The starting design is a helical minibinder of 88 residues, set against a bacterial hydrogenase maturation protease.

Target sequence: MAVVGVGQELNGDDAAGVRVARALLKRQRAGSSDAPRPAPFSLLVVEAAHAPENCTGAVRRFAPDLVLVVDAAEMGDPPGTIRWLDWREAAGFDASTHTLSVSMLARYLIAELSCEVGVIGIQVQNTSLGAPVSPPVRRAIGSVCRGLTTLLLGVHAPSTPGEA

Starting binder: MSEKELRKASKEARRRINEAPDEDKLEVIKEVEEEFEELLEKVEEEGDDPEVLKRLYMILIMLKMLKTMLGDGENVDLAKFIKHILGL

The binder lays its third helix across a largely hydrophobic face of the target, with binder M58, M62, M65 and M69 against target residues that include L66, L68, W84, V144 and L148. The following loop pairs backbone to backbone with target I82, and the fourth helix covers target W84. Salt bridges join binder R55, D72 and D77 to target E116, R146 and R83, respectively.

All structures here are modeled, and every effect on binding is a prediction drawn from them, not a measurement. Each mutant is compared with the parent sequence, meaning the best design up to that point.

## Mutant 1: E74→S + F81→I

Binder E74, in the loop, lies against target I82, R139 and S143, while binder F81 covers target I82, R83 and W84. Owing to these swaps, the complex is predicted to weaken sharply. No reliable pose emerges. Both side chains shrink, which may leave this patch underfilled, but their effects cannot be separated.

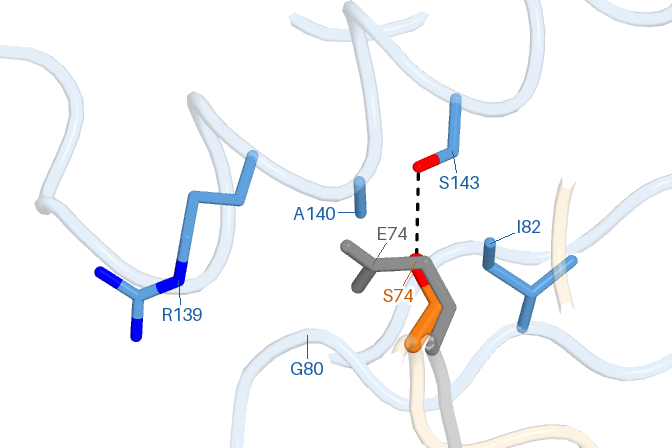
E74→S near target I82, R139 and S143, with the old side chain gray, the new one orange and target residues blue. The close-ups each come from a single predicted structure, whose polar contacts are dashed; the text counts only contacts that most of the models share.

## Mutant 2: K54→R + H84→K

Binder K54 rests on target D65, and binder H84 touches and hydrogen-bonds to target W84. Under this pair, predicted binding is worse. The new arginine and lysine form salt bridges with target D65 and E116, respectively, but the pose shifts and the loop loses its contact with target R139 and a hydrogen bond to target T81. The new charge pairs apparently do not repay that disturbance.

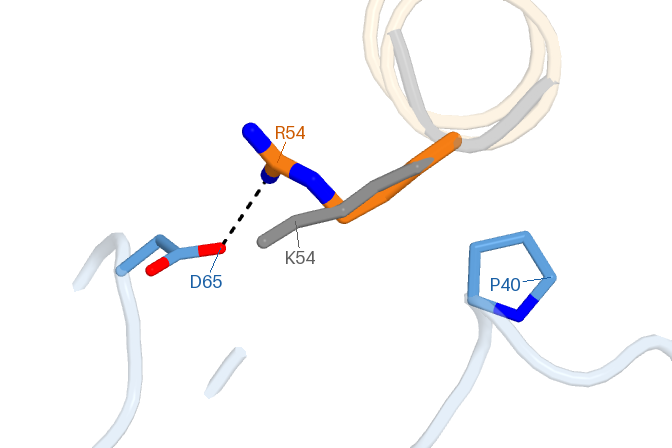
K54→R near target P40 and D65, with the old binder laid onto the new pose.

## Mutant 3: I61→E + K80→G

Binder I61 sits against target M1, F41 and L151, while binder K80 only grazes target R83 and W84. This mutant is predicted to bind more strongly than the parent sequence, and replaces it. The glutamate keeps target F41 and L151, and the glycine just brushes target W84. Binder M62 gains target L66 and binder H84 gains target D86, so the benefit may lie in how the neighbors settle. Neither swap can be credited alone.

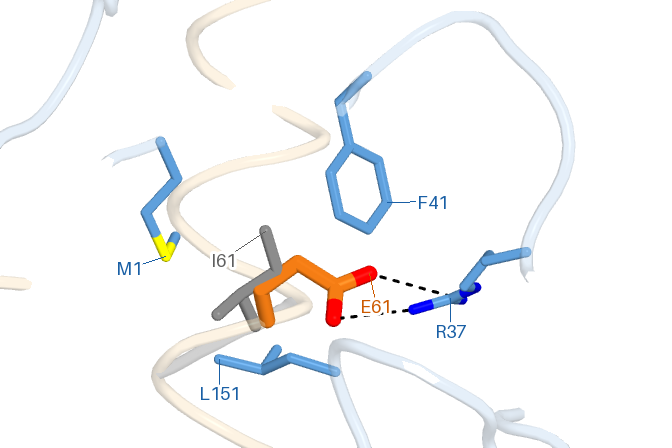
I61→E among target M1, R37, F41 and L151.

## Mutant 4: K54→L + K64→Q + D72→N + F81→M

Binder K54 and D72 form salt bridges with target D65 and R146, binder K64 has no steady partner, and binder F81 now also reaches target I120. With these swaps, the modeled complex weakens greatly. It has no dependable pose. Removing the salt bridges and the aromatic ring together offers several possible causes.

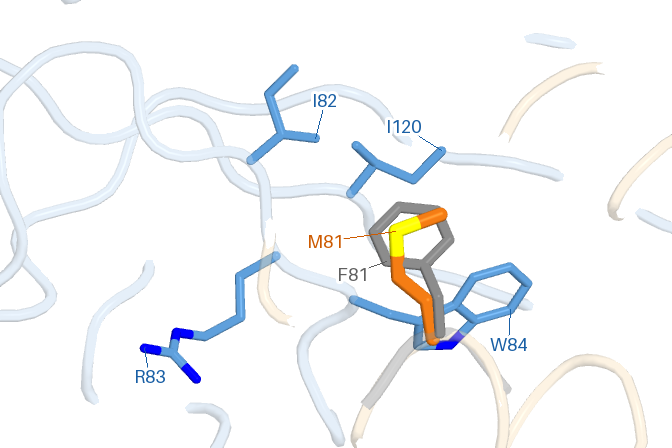
F81→M near target I82, R83, W84 and I120, with the mutant laid onto the earlier design's pose.

## Mutant 5: F81→Y

The ring of binder F81 nestles against target I82, R83, W84 and I120. Under F81→Y, expected binding is far worse. A single added hydroxyl leaves the binder without a credible placement. The site probably has neither room nor a hydrogen-bond partner for a polar tip.

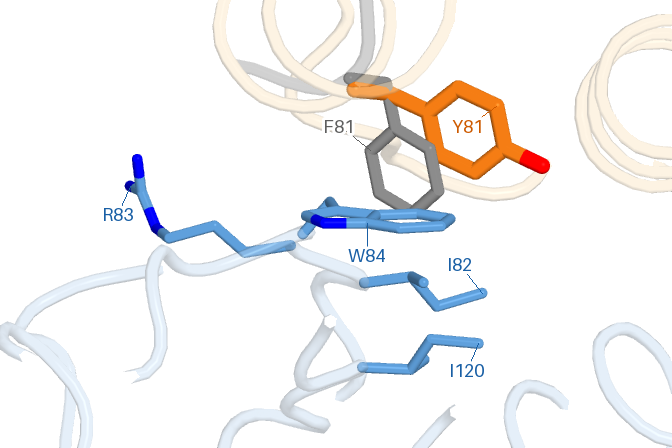
F81→Y beside target I82, R83, W84 and I120.

## Mutant 6: M69→I

Binder M69, late in the third helix, touches target I82, S143 and V144. The isoleucine mutant is predicted to bind more tightly and becomes the parent sequence. Its side chain keeps only target V144. Elsewhere, binder L40, E44 and Y57 gain target V155, H156 and F41, respectively, although some packing on target D65 and D86 is lost. A shorter, branched hydrophobe may let the helices seat better.

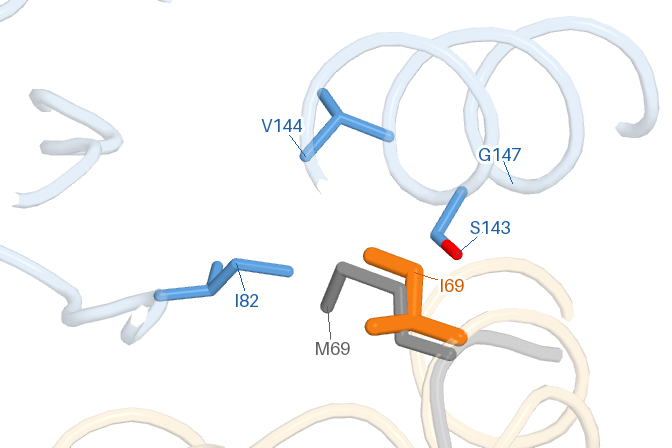
M69→I near target I82, S143, V144 and G147.

## Mutant 7: R55→A + H84→L

Binder R55 pairs with target E116, and binder H84 leans on target W84. Owing to the two swaps, the complex is expected to weaken severely. The leucine touches target L66 and W84, but the alanine has no partner and the recently gained contacts with target F41, V155 and H156 disappear. Extra hydrophobic contact seems not to offset these losses and the missing salt bridge.

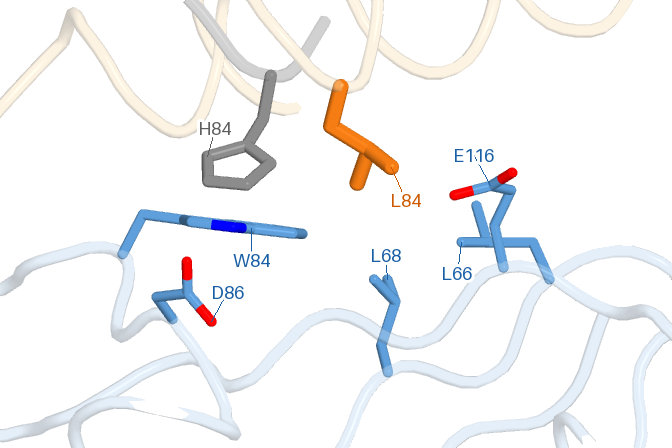
H84→L near target L66, L68, W84, D86 and E116.

## Mutant 8: S2→T + E3→K + V43→A + L86→F

None of these binder residues makes steady contact with the target. Under the combined swaps, predicted binding is better, and all four are carried forward. The new side chains also stay off the target. Binder K54, M58 and I85 gain packing on target D65, E116 and W84, respectively, while some contacts with target V155 and I120 lapse. The effect looks indirect, and the contacts do not reveal its source.

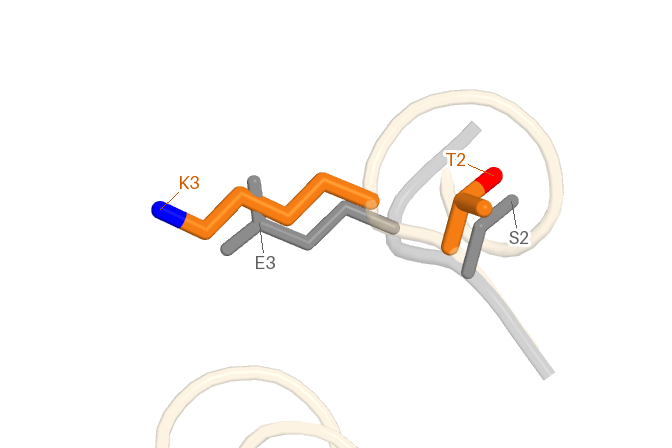
S2→T and E3→K, with no target residue close enough to draw.

## Mutant 9: E74→Y

Binder E74 lies against target I82 and R139 and now hydrogen-bonds to target S143. The tyrosine mutant's computed binding is much weaker than the parent's. The ring finds no steady partner, and binder M58, M62 and I85 each lose some packing. Glutamate probably suits this spot because it is slender, accepts hydrogen bonds and carries negative charge near an arginine.

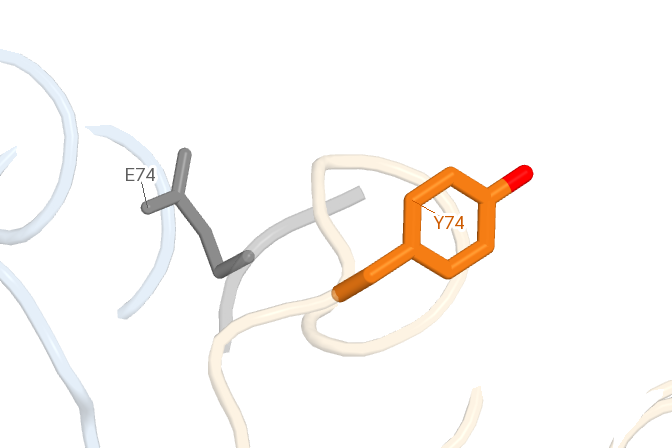
E74→Y with the old binder laid onto the new pose and no target residue near enough to show.

## Mutant 10: L40→N + K54→R

Binder L40, on the second helix, touches target H156, and binder K54 pairs with target D65. These swaps weaken the predicted complex. Arginine preserves the salt bridge, but asparagine loses contact, and binder E44 and Y57 let go of target H156 and V155. That edge seems to loosen, though arginine, also present in mutant 2, may contribute.

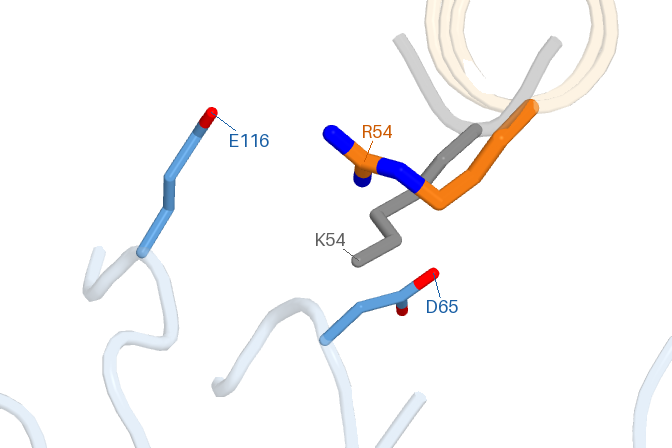
K54→R near target D65 and E116.

## Mutant 11: E44→Y + I85→V

Binder E44 hydrogen-bonds to target H156, and binder I85 rests on target W84. Under this pair, modeled binding is much worse. The tyrosine touches target P158 instead, the shorter valine falls out of contact, and binder L40 and M58 lose packing. Giving up holds at both edges is a plausible cause.

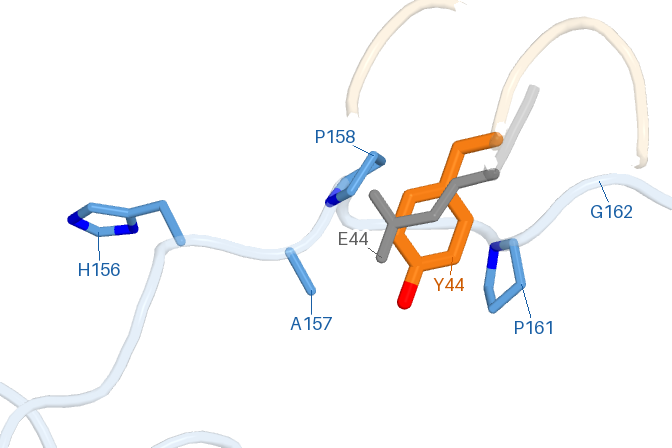
E44→Y near target H156, A157 and P158.

## Mutant 12: K54→Y + H84→D

Binder K54 has its salt bridge to target D65, while binder H84 touches target W84 and D86. This mutant is predicted to bind far more weakly than the parent sequence. Tyrosine hydrogen-bonds to target D65 and touches target F41, and aspartate hydrogen-bonds to target W84. However, the salt bridge is gone and binder M62 leaves target L68. A negative charge near target D86 may also be unfavorable.

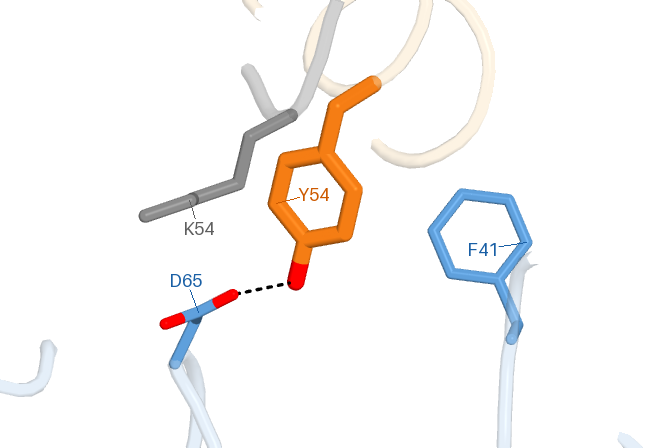
K54→Y beside target F41 and D65.

## Mutant 13: L60→M + K64→L

Binder L60 and K64 both touch target V155. Owing to these swaps, the computed complex weakens. Methionine keeps that contact and leucine moves to target T150, while binder M62, I85 and L88 lose contacts farther away. The more hydrophobic edge may slightly misalign the rest of the interface.

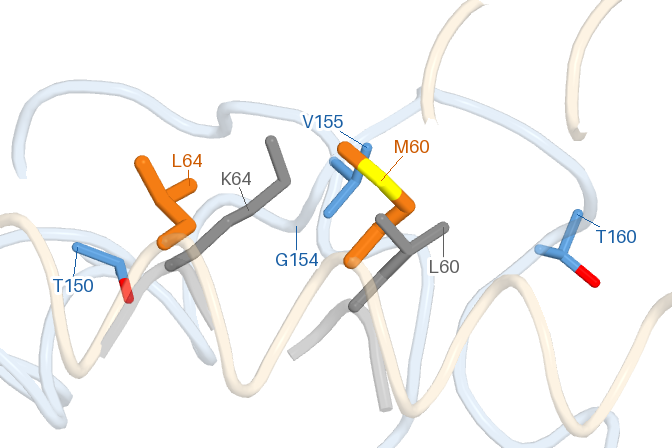
L60→M and K64→L near target T150, G154, V155 and T160.

## Mutant 14: L88→F

Binder L88, the last residue, lies on target L66 and E116. Under L88→F, predicted binding is essentially unaffected, so the parent sequence stays. The ring keeps those contacts and adds target W84. The chain end probably has room for either hydrophobe.

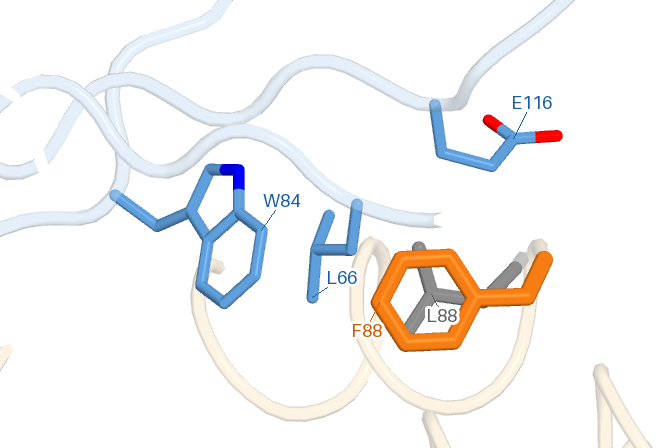
L88→F near target L66, W84 and E116.

## Mutant 15: Y57→K + M58→K + E74→G + H84→D

Binder Y57 touches target F41 and V155, and binder M58 spans target D65, L66 and E116. Binder E74 holds target I82, R139 and S143, and binder H84 meets target W84 and D86. Expected binding for this mutant falls far below the parent's. Binder K58 forms a salt bridge with target E116, but the lysines abandon target F41 and L66, glycine touches nothing, and aspartate keeps only target W84. The combined loss of packing likely outweighs the new charge pair.

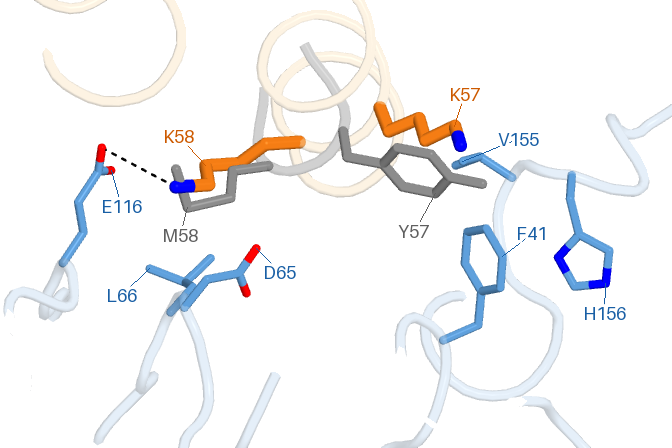
Y57→K and M58→K near target F41, D65, L66, E116 and V155.

## Mutant 16: M58→Y + F81→S

Binder M58 lies across target D65, L66 and E116, and binder F81 fills the site formed by target I82, R83, W84 and I120. With these swaps, the predicted complex weakens greatly. Tyrosine keeps only target L66, and serine touches only target W84, hydrogen-bonding to its backbone. Binder M65 gains packing, but contacts with target V155 and H156 are lost. The serine probably leaves too much of its site empty, though the tyrosine may share the cost.

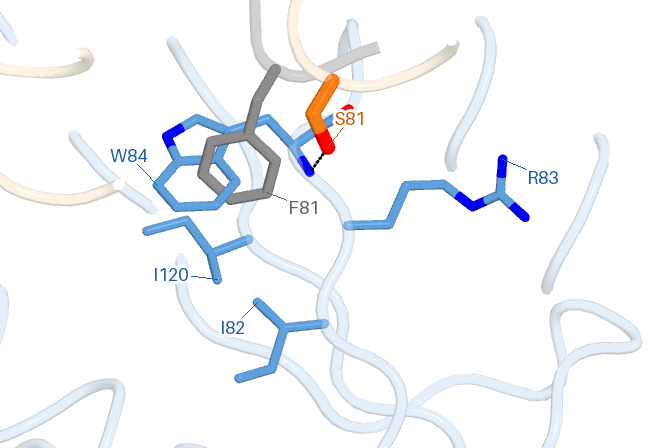
F81→S near target I82, R83, W84 and I120.

## What the predictions favor

The best design is mutant 8, which carries S2→T + E3→K + V43→A + I61→E + M69→I + K80→G + L86→F. It has a confidently modeled interface and is predicted to bind far better than the start.

Final binder: MTKKELRKASKEARRRINEAPDEDKLEVIKEVEEEFEELLEKAEEEGDDPEVLKRLYMILEMLKMLKTILGDGENVDLAGFIKHIFGL

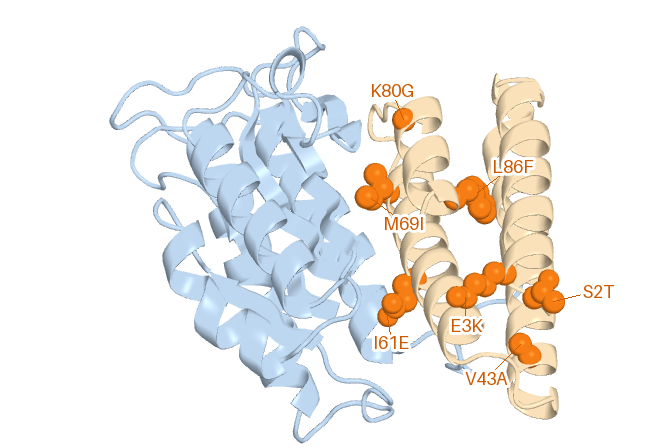
The whole final complex, with the target pale blue, the binder pale orange and side chains that differ from the start as orange spheres.

The predictions favor a hydrophobic center, with binder M58, M62 and M65 over target L66, L68, W84, L148 and L151. Against target V144, compact isoleucine at binder 69 does better than methionine. Binder 81 favors phenylalanine: every mutant that replaces it fares much worse, although only tyrosine is tested alone.

Around that center, the models favor glutamate at binder 74 beside target R139 and S143. The best design also retains the backbone pairing with target I82 and salt bridges from binder K54, D72 and D77 to target D65, R146 and R83. Binder L40, E44, Y57, L60 and K64 hold target V155 and H156, while binder H84 and I85 cover target W84. Support for these positions is less direct, since they change only in combination or not at all. Binder 88 accepts leucine or phenylalanine.

The predictions argue against a polar group at binder 81, an aromatic ring at binder 74, and trading established packing for a new hydrogen bond or salt bridge. Positions away from the interface remain worth exploring, since they too can improve the modeled binding.